Nanobody mutations against a metal-dependent transcriptional regulator

A helical surface that mixes acidic, basic and nonpolar side chains poses an awkward chemical problem: a binder has to cover the greasy patches without stranding nearby charges away from water. The site here is such a surface, on a metal-dependent transcriptional regulator from the Terrabacteria group.

The target sequence, possibly one domain of the protein: MSKKIYESGEMYLETILRLKETQETVRFVDIVKETKKAKSTVSQALTELKTKSFLKEGPNGELLLTKKGRKVAEDIYEKHCILTEFFIKLGVDPRIAEEDSCKFEHDISEETFQAIKKALEKGEPL

The starting binder, a 125-residue nanobody: QVQLQESGGGLVQAGGSLRLSCAASGGPFSLNSMGWFRQAPGKEREFVAASTRISGSTYYADSVRGRFTISRDNAKNTVYLEMNSLKPEDTAVYYCAALRGVFTPESTPEDVNFWGQGTQVTVSS

A model of the two together, with the target as the first chain:
């Protein structure tokens, strides 16, 4: 969680996606705990995501990704993984590679990302 | 919740071959890295091999490079380890492992998000 606060909508969607790997249900309190943001900050972000149809609320406050929200979360996850692997292959320590990926995954242009992905899929030396 | 189930272990003579498989179930999402660690008696659990879903990259510990081949069937969320030219030192419990990020030969057990139950591989001389 080294993302800038201002682009945090994607961070919240990816967080929900990640928490679903270990939990059957994800609720507001889980997001507050995982992100360590103030309750008011999280509440405002989740409300905006619901208004824009990235997120919906199920029974007993369960947070559910819409198809639109899941696509965003999965796209960020893909960028994270590709960028991390790219940095590691350049010789960057894996811990630093993870941290730096978090800094770039929300801001990298699609053209640059696809070029990196293509290079990794071919297995070519960089 | 993600669950990993290994199969394919057993007893084999030195020079022989085995194929391990590990199927992932229970989660709504496929994890990027799946692979194998192993633990010989009295030793630490160590990285063996891994494959990434997104890029298709593979990684091997030096001790198994050239003898083991990892492959992945993304449609089945299953990873396979073809173990050839087996040696008595390959005797271990083999654990399926999954990780959101990238396994490397420097990965430790503490990096792993999900573990399988383990399958015994015994290589007799």
């Amino acid at each position: 969680m080294s993302k800038k606060i201002y682009e945090s909508g994607e961070m919240y969607l990816e967080t929900i996606l990640r928490l679903k790997e270990t939990q059957e249900t994800v609720r507001f309190v889980d997001i507050v705990k995982e992100t360590k943001k103030a309750k008011s900050t999280v509440s405002q972000a989740l409300t905006e995501l619901k208004t824009k149809s990235f997120l919906k609320e199920g029974p007993n406050g369960e947070l559910l990704l819409t198809k639109k929200g899941r696509k965003v979360a999965e796209d960020i996850y893909e960028k994270h993984c590709i960028l991390t692997e790219f940095f590691i292959k350049l010789g960057v320590d894996p811990r630093i590679a993870e941290e730096d990926s978090c800094k770039f995954e929300h801001d990298i242009s699609e053209e640059t990302f696809q070029a990196i992905k293509k290079a990794l899929e071919k297995g070519e030396p960089l | 919740q993600v669950q990993l189930q290994e199969s394919g272990g057993g007893l084999v003579q030195a020079g022989g071959s085995l194929r391990l498989s590990c199927a992932a179930s229970g989660g709504p999402f496929s994890l990027n890295s799946m692979g194998w660690f192993r633990q010989a008696p009295g030793k630490e659990r160590e990285f063996v091999a891994a494959s990434t879903r997104i890029s298709g990259s593979t990684y091997y510990a030096d001790s198994v490079r050239g003898r083991f081949t990892i492959s992945r069937d993304n449609a089945k969320n299953t990873v396979y380890l073809e173990m050839n030219s087996l040696k008595p030192e390959d005797t271990a419990v083999y654990y399926c492992a999954a990780l959101r990020g990238v396994f490397t030969p420097e990965s430790t057990p503490e990096d792993v998000n999900f573990w399988g139950q383990g399958t015994q591989v015994t290589v007799s001389s």

All structures and binding outcomes here come from computed predictions, not measurements. Residues are numbered sequentially along each chain, not by an antibody scheme. Each design is made from the baseline, the best binder so far, and compared with it.

Carrying leucine 99 to arginine and phenylalanine 103 to leucine in CDR3, the binder is predicted to improve on the starting design. Leu99 has no stable partner, whereas Arg99 forms a salt bridge with target Glu98, and binder Thr52 gains a hydrogen bond to target Glu85. Position 103 makes no lasting contact either way. The new polar pairings plausibly help, though neither mutation is tested alone. Both enter the baseline.

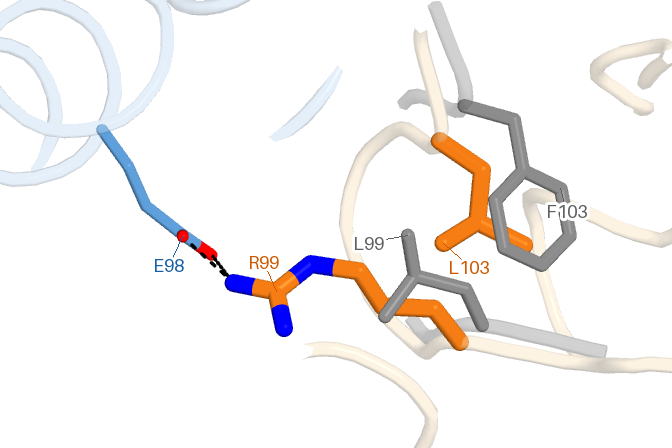
Leucine 99 to arginine and phenylalanine 103 to leucine with target Glu98, old side chains in gray, new in orange and target residues in blue. These views use one predicted model apiece and draw its polar contacts as dashes; the description keeps to bonds found in a majority of the models.

With threonine 52 to arginine and arginine 53 to phenylalanine in CDR2, the modelled binder appears to bind far less tightly. No reliable pose emerges. In the baseline, Thr52 packs against target Glu85 and hydrogen-bonds to it, while Arg53 only grazes target Tyr77. A long arginine may not fit where threonine sits. The baseline stands.

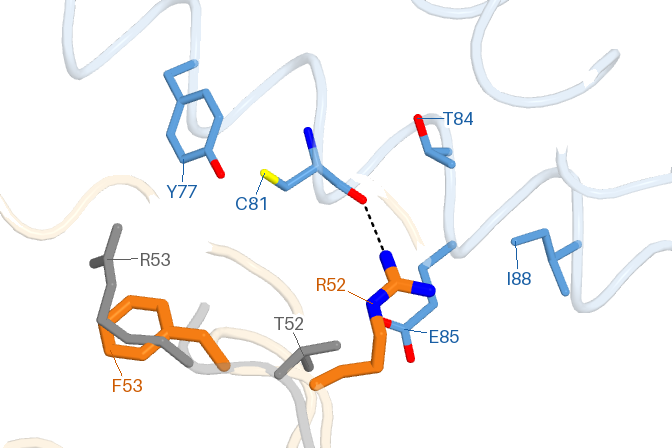
Threonine 52 to arginine and arginine 53 to phenylalanine, with target Tyr77, Cys81 and Glu85.

Proline 28 to lysine in CDR1 and arginine 99 to histidine in CDR3: essentially no change in predicted binding. Lys28 gives up proline's packing against target Lys20 and Glu21, and His99 loses the bridge to target Glu98. New backbone hydrogen bonds from binder residues 28 and 29 to target Glu21 may compensate. Neither mutation is kept.

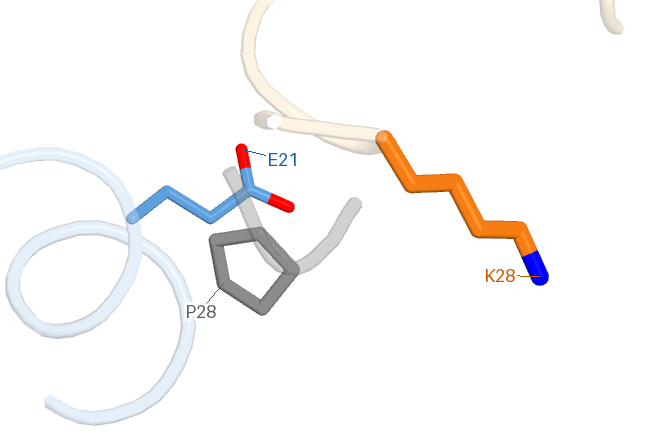
Proline 28 to lysine beside target Glu21, with the old binder laid onto the new pose.

The binder is altered by isoleucine 54 to threonine in CDR2, with aspartate 111 to lysine and phenylalanine 114 to tyrosine in CDR3. Its predicted grip is greatly loosened. Lys111 loses aspartate's salt bridge to target Arg95, Thr54 no longer reaches target Glu78, and Tyr114 trades packing on target Thr22 for a hydrogen bond to the neighboring Glu21 backbone. The charge reversal is a plausible cause, but any of the three could contribute. All are dropped.

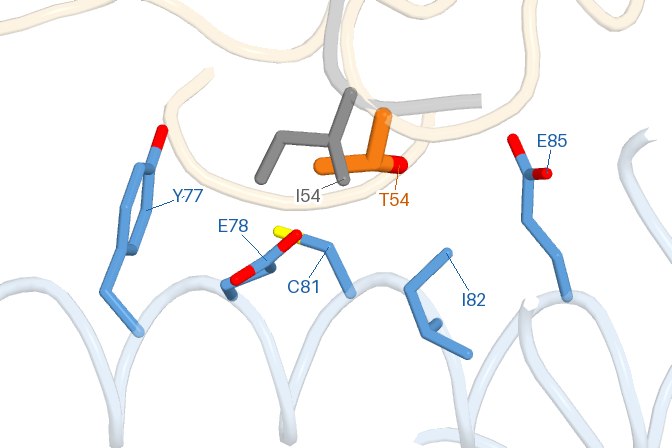
Isoleucine 54 to threonine, with target Glu78, Cys81 and Ile82.

The mutant with threonine 52 to lysine in CDR2 and phenylalanine 114 to aspartate in CDR3 is predicted to have sharply reduced affinity. It cannot be placed on the target with confidence. Lysine might seem a good partner for target Glu85, but may be too long to replace threonine. Aspartate also puts a negative charge where a ring lay against target Glu21. The baseline is unchanged.

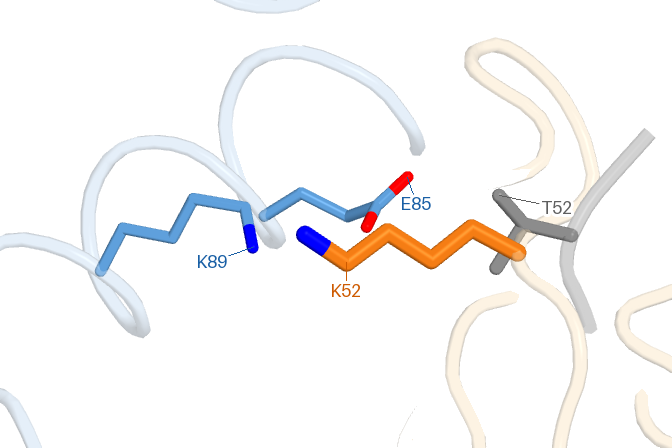
Threonine 52 to lysine, laid onto the earlier pose, with target Glu85 and Lys89.

In CDR2, serine 55 to asparagine and tyrosine 59 to glutamine render the modelled binder far less sticky toward the target. Both original hydroxyls hydrogen-bond to target Glu85, and the mutant has no dependable pose. Amides can also donate hydrogen bonds, so the trouble may lie in reach and geometry. Both mutations are discarded.

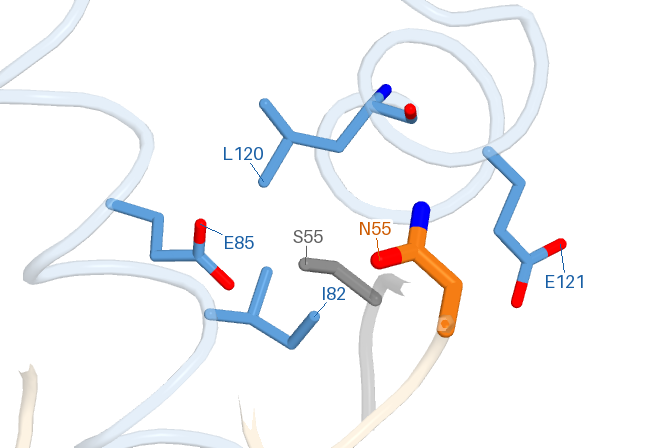
Serine 55 to asparagine, laid onto the earlier pose, with target Glu85 and Leu120.

Carrying valine 102 to alanine and glutamate 106 to asparagine in CDR3, the binder is impaired in predicted binding. Val102 rests against target Thr84, Glu85 and Ile88, whereas alanine only skims the surface. Residue 106 brushes target Pro94 in either form. Binder Pro28 and Arg100 also lose some packing, so the cost may reflect wider changes along the interface. The baseline holds.

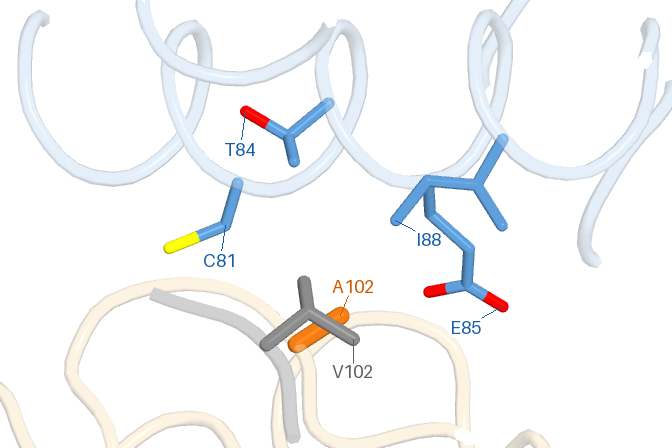
Valine 102 to alanine, with target Thr84, Glu85 and Ile88.

With proline 28 to tyrosine, arginine 53 to alanine and valine 102 to glycine, one in each CDR, the binder is predicted to bind more tightly. The pose shifts. Tyr28 lies against target Leu17, Glu74 and Tyr77 and hydrogen-bonds to target Arg70 and Glu74. A ring tipped with a hydroxyl suits such a mixed patch. Ala53 and Gly102 hardly touch the target, but their small size may let the binder resettle, so the credit cannot be divided. All three join the baseline.

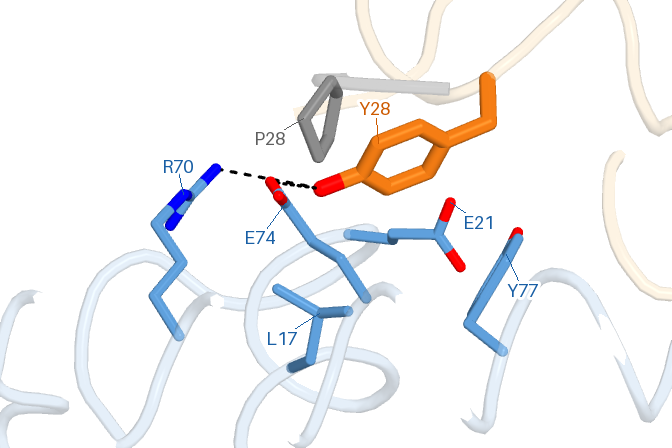
Proline 28 to tyrosine among target Leu17, Arg70, Glu74 and Tyr77, with the old binder laid onto the new pose.

Threonine 52 to serine in CDR2 and glutamate 106 to asparagine in CDR3: a far worse binder by prediction. Serine keeps the hydrogen bond to target Glu85 but loses the packing. The pose moves, and binder Tyr28 loses its contact with target Leu17 and its hydrogen bond to target Glu74. Residue 106 has no steady partner either way, which suggests that threonine's methyl group helps seat this pose. Neither mutation is retained.

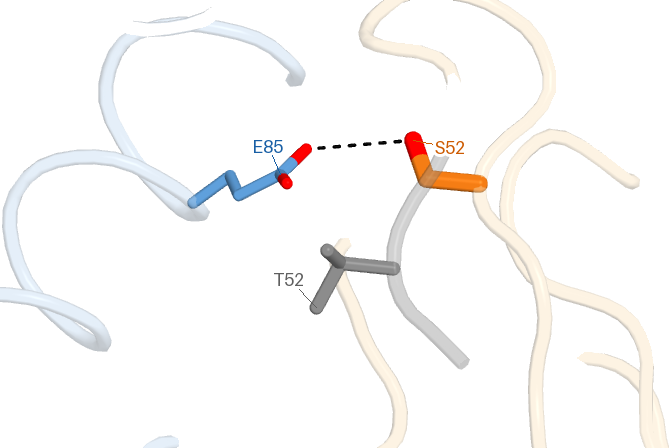
Threonine 52 to serine, with target Glu85.

The binder is altered by tyrosine 28 to glutamate in CDR1 and threonine 104 to methionine in CDR3. Its computed grip is much weakened, and its placement becomes uncertain. Glutamate removes the ring and could be repelled by target Glu74, while methionine may disturb the contact that Thr104 makes with target Pro94. The baseline stays.

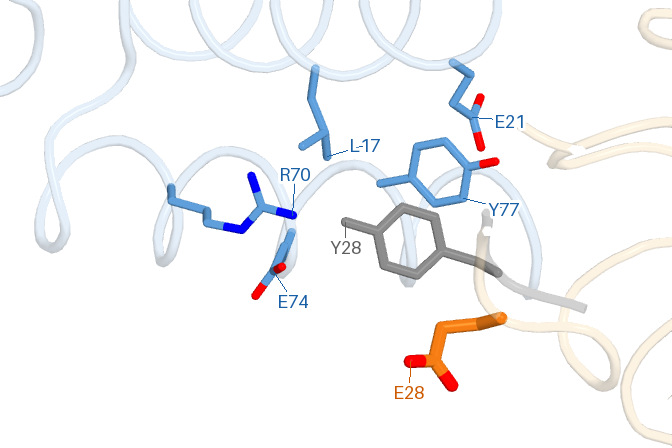
Tyrosine 28 to glutamate, laid onto the earlier pose, with target Leu17, Glu74 and Tyr77.

The combination of threonine 52 to asparagine in CDR2 with arginine 100 to isoleucine and glycine 101 to tyrosine in CDR3 is predicted to be roughly affinity-neutral. In a shifted pose, Asn52 scarcely reaches target Glu85, and Ile100 keeps packing but lacks the salt bridge to target Glu21. Tyr101 adds hydrogen bonds to target Glu14 and Arg18 and lies against target Tyr77 and His80. Gains and losses seem to cancel, and nothing is carried forward.

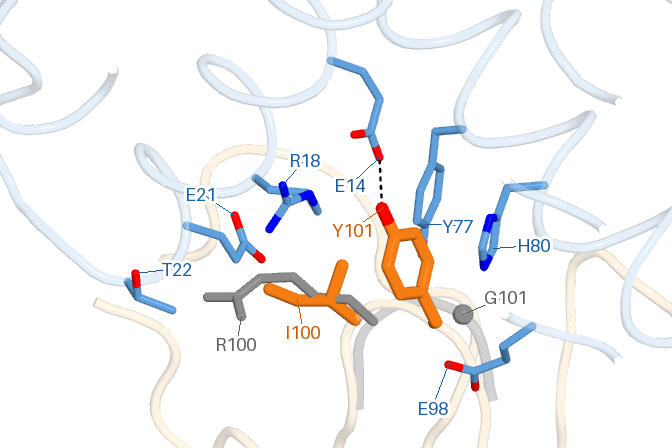
Arginine 100 to isoleucine and glycine 101 to tyrosine near target Glu14, Arg18, Glu21 and Tyr77, with the old binder laid onto the new pose.

Serine 57 to aspartate in CDR2 and glutamate 106 to asparagine in CDR3 render the modelled binder stickier toward the target. At position 57, a hydrogen bond to target Lys89 becomes a salt bridge, and binder Ala53 gains a backbone hydrogen bond to target Glu85. Asn106 makes no lasting contact, so the charge pair is the likelier explanation, though it is not isolated. Both mutations enter the baseline.

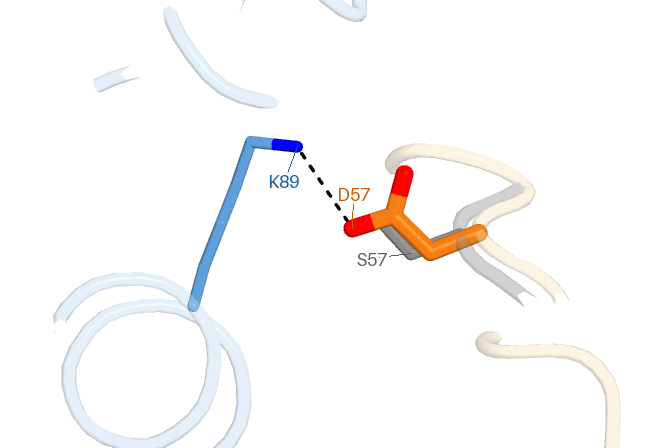
Serine 57 to aspartate, with target Lys89.

Carrying arginine 100 to serine and aspartate 111 to tyrosine in CDR3, the binder is severely impaired in predicted binding. Ser100 loses the salt bridge to target Glu21 and the packing along target Arg18, Tyr77 and Cys81, leaving a backbone hydrogen bond to Tyr77. Tyr111 leans on target Pro94 instead of pairing with target Arg95. Losing charge pairs and packing together probably explains the drop. Both are rejected.

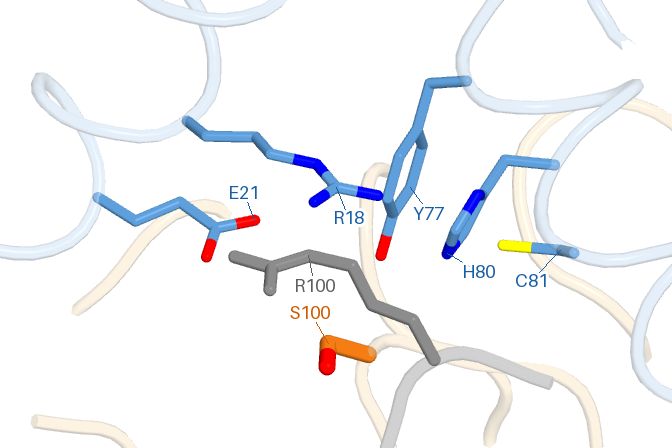
Arginine 100 to serine, with target Arg18, Glu21, Tyr77 and Cys81.

With isoleucine 54 to leucine in CDR2 and phenylalanine 114 to tryptophan in CDR3, the binder is expected to bind less tightly. Leu54 picks up target Lys117 but stops packing against target Glu85, and Trp114 loses target Thr22. Hydrogen bonds from binder Ala53 and Arg100 also disappear. Both swaps stay hydrophobic, which points to shape as the issue. The baseline is kept.

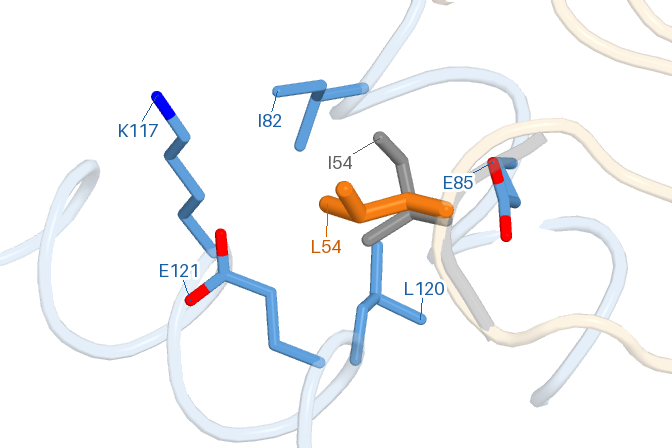
Isoleucine 54 to leucine, with target Ile82, Glu85, Lys117 and Leu120.

Tyrosine 59 to alanine in CDR2, with glycine 102 to aspartate and aspartate 111 to arginine in CDR3: a much worse predicted binder. No trustworthy pose is found. Tyr59 and Gly102 only graze target Ile88 in the baseline, while Asp111 pairs with target Arg95. Repulsion between arginines is a reasonable suspect, as is the new charge at 102. None is adopted.

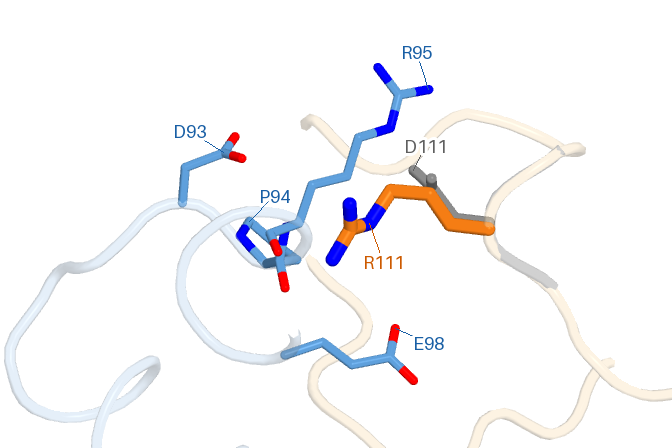
Aspartate 111 to arginine, laid onto the earlier pose, with target Pro94, Arg95 and Glu98.

The binder is altered by leucine 31 to tyrosine in CDR1, with isoleucine 54 to arginine and serine 55 to tyrosine in CDR2. Its modelled grip is greatly loosened. Tyr31 loses target Ile82, and Arg54 keeps none of isoleucine's contacts. Tyr55 packs into that patch, against target Ile82 and Leu120, but lacks serine's hydrogen bonds to target Glu85. The added bulk seems a poor substitute for the original fit, and the baseline remains.

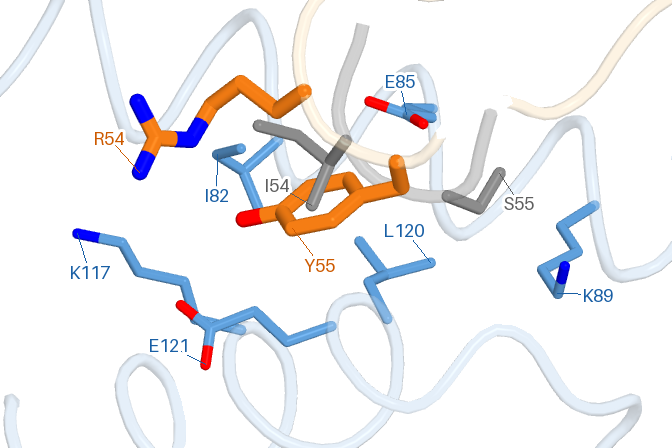
Serine 55 to tyrosine and isoleucine 54 to arginine, with target Ile82, Glu85 and Leu120.

The pairing of asparagine 32 to isoleucine in CDR1 with arginine 99 to histidine in CDR3 is computed to be about affinity-neutral. Residue 32 only brushes target Tyr77 in either form. His99 replaces the salt bridge to target Glu98 with a hydrogen bond, and binder Thr108 loses its bond to target Arg95, apparently at little cost. Neither mutation is kept.

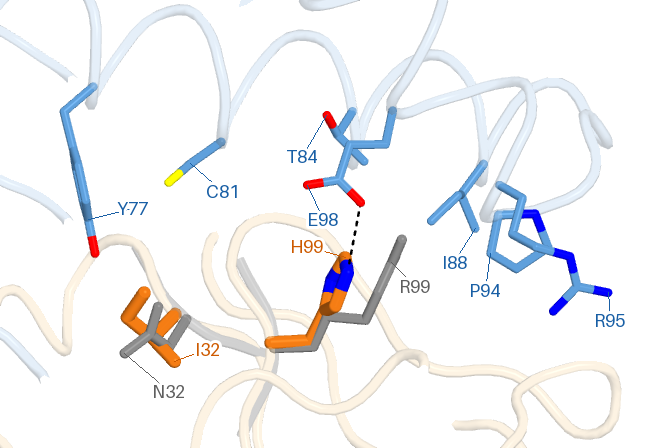
Arginine 99 to histidine and asparagine 32 to isoleucine, with target Tyr77, Arg95 and Glu98.

The best design overall carries Tyr28, Ala53, Asp57, Arg99, Gly102, Leu103 and Asn106. It is predicted to bind far better than the starting nanobody, with a confidently modelled interface.

Its sequence: QVQLQESGGGLVQAGGSLRLSCAASGGYFSLNSMGWFRQAPGKEREFVAASTAISGDTYYADSVRGRFTISRDNAKNTVYLEMNSLKPEDTAVYYCAARRGGLTPNSTPEDVNFWGQGTQVTVSS

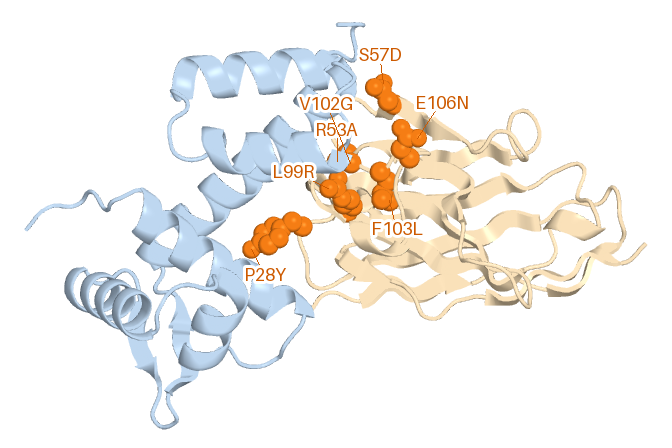
The final complex, with the target pale blue, the binder pale orange and side chains that differ from the start as orange spheres.

The predictions favor a compact CDR2 gathered around target Glu85. Binder Thr52 and Ser55 supply small hydroxyl side chains, Ile54 fits against target Ile82 and Leu120, and Asp57 pairs with target Lys89. In CDR1, they favor tyrosine at 28, spanning target Leu17, Glu74 and Tyr77, with binder Leu31 covering the adjoining nonpolar surface.

In CDR3, the predictions favor complementary charges backed by packing: Arg100 with target Glu21, Asp111 with target Arg95, and Phe114 against target Glu21 and Thr22. Binder Arg99 pairs with target Glu98, although designs with histidine there fare about as well. Isoleucine at 100 is tolerated in a design that also has Tyr101.

The changes to avoid, by prediction, are long basic residues at binder positions 52 or 54, serine at 52 or 100, larger side chains at 55, acids in place of the rings at 28 or 114, and loss of the acid at 111. Every design changes several residues together, so each of these preferences is an inference.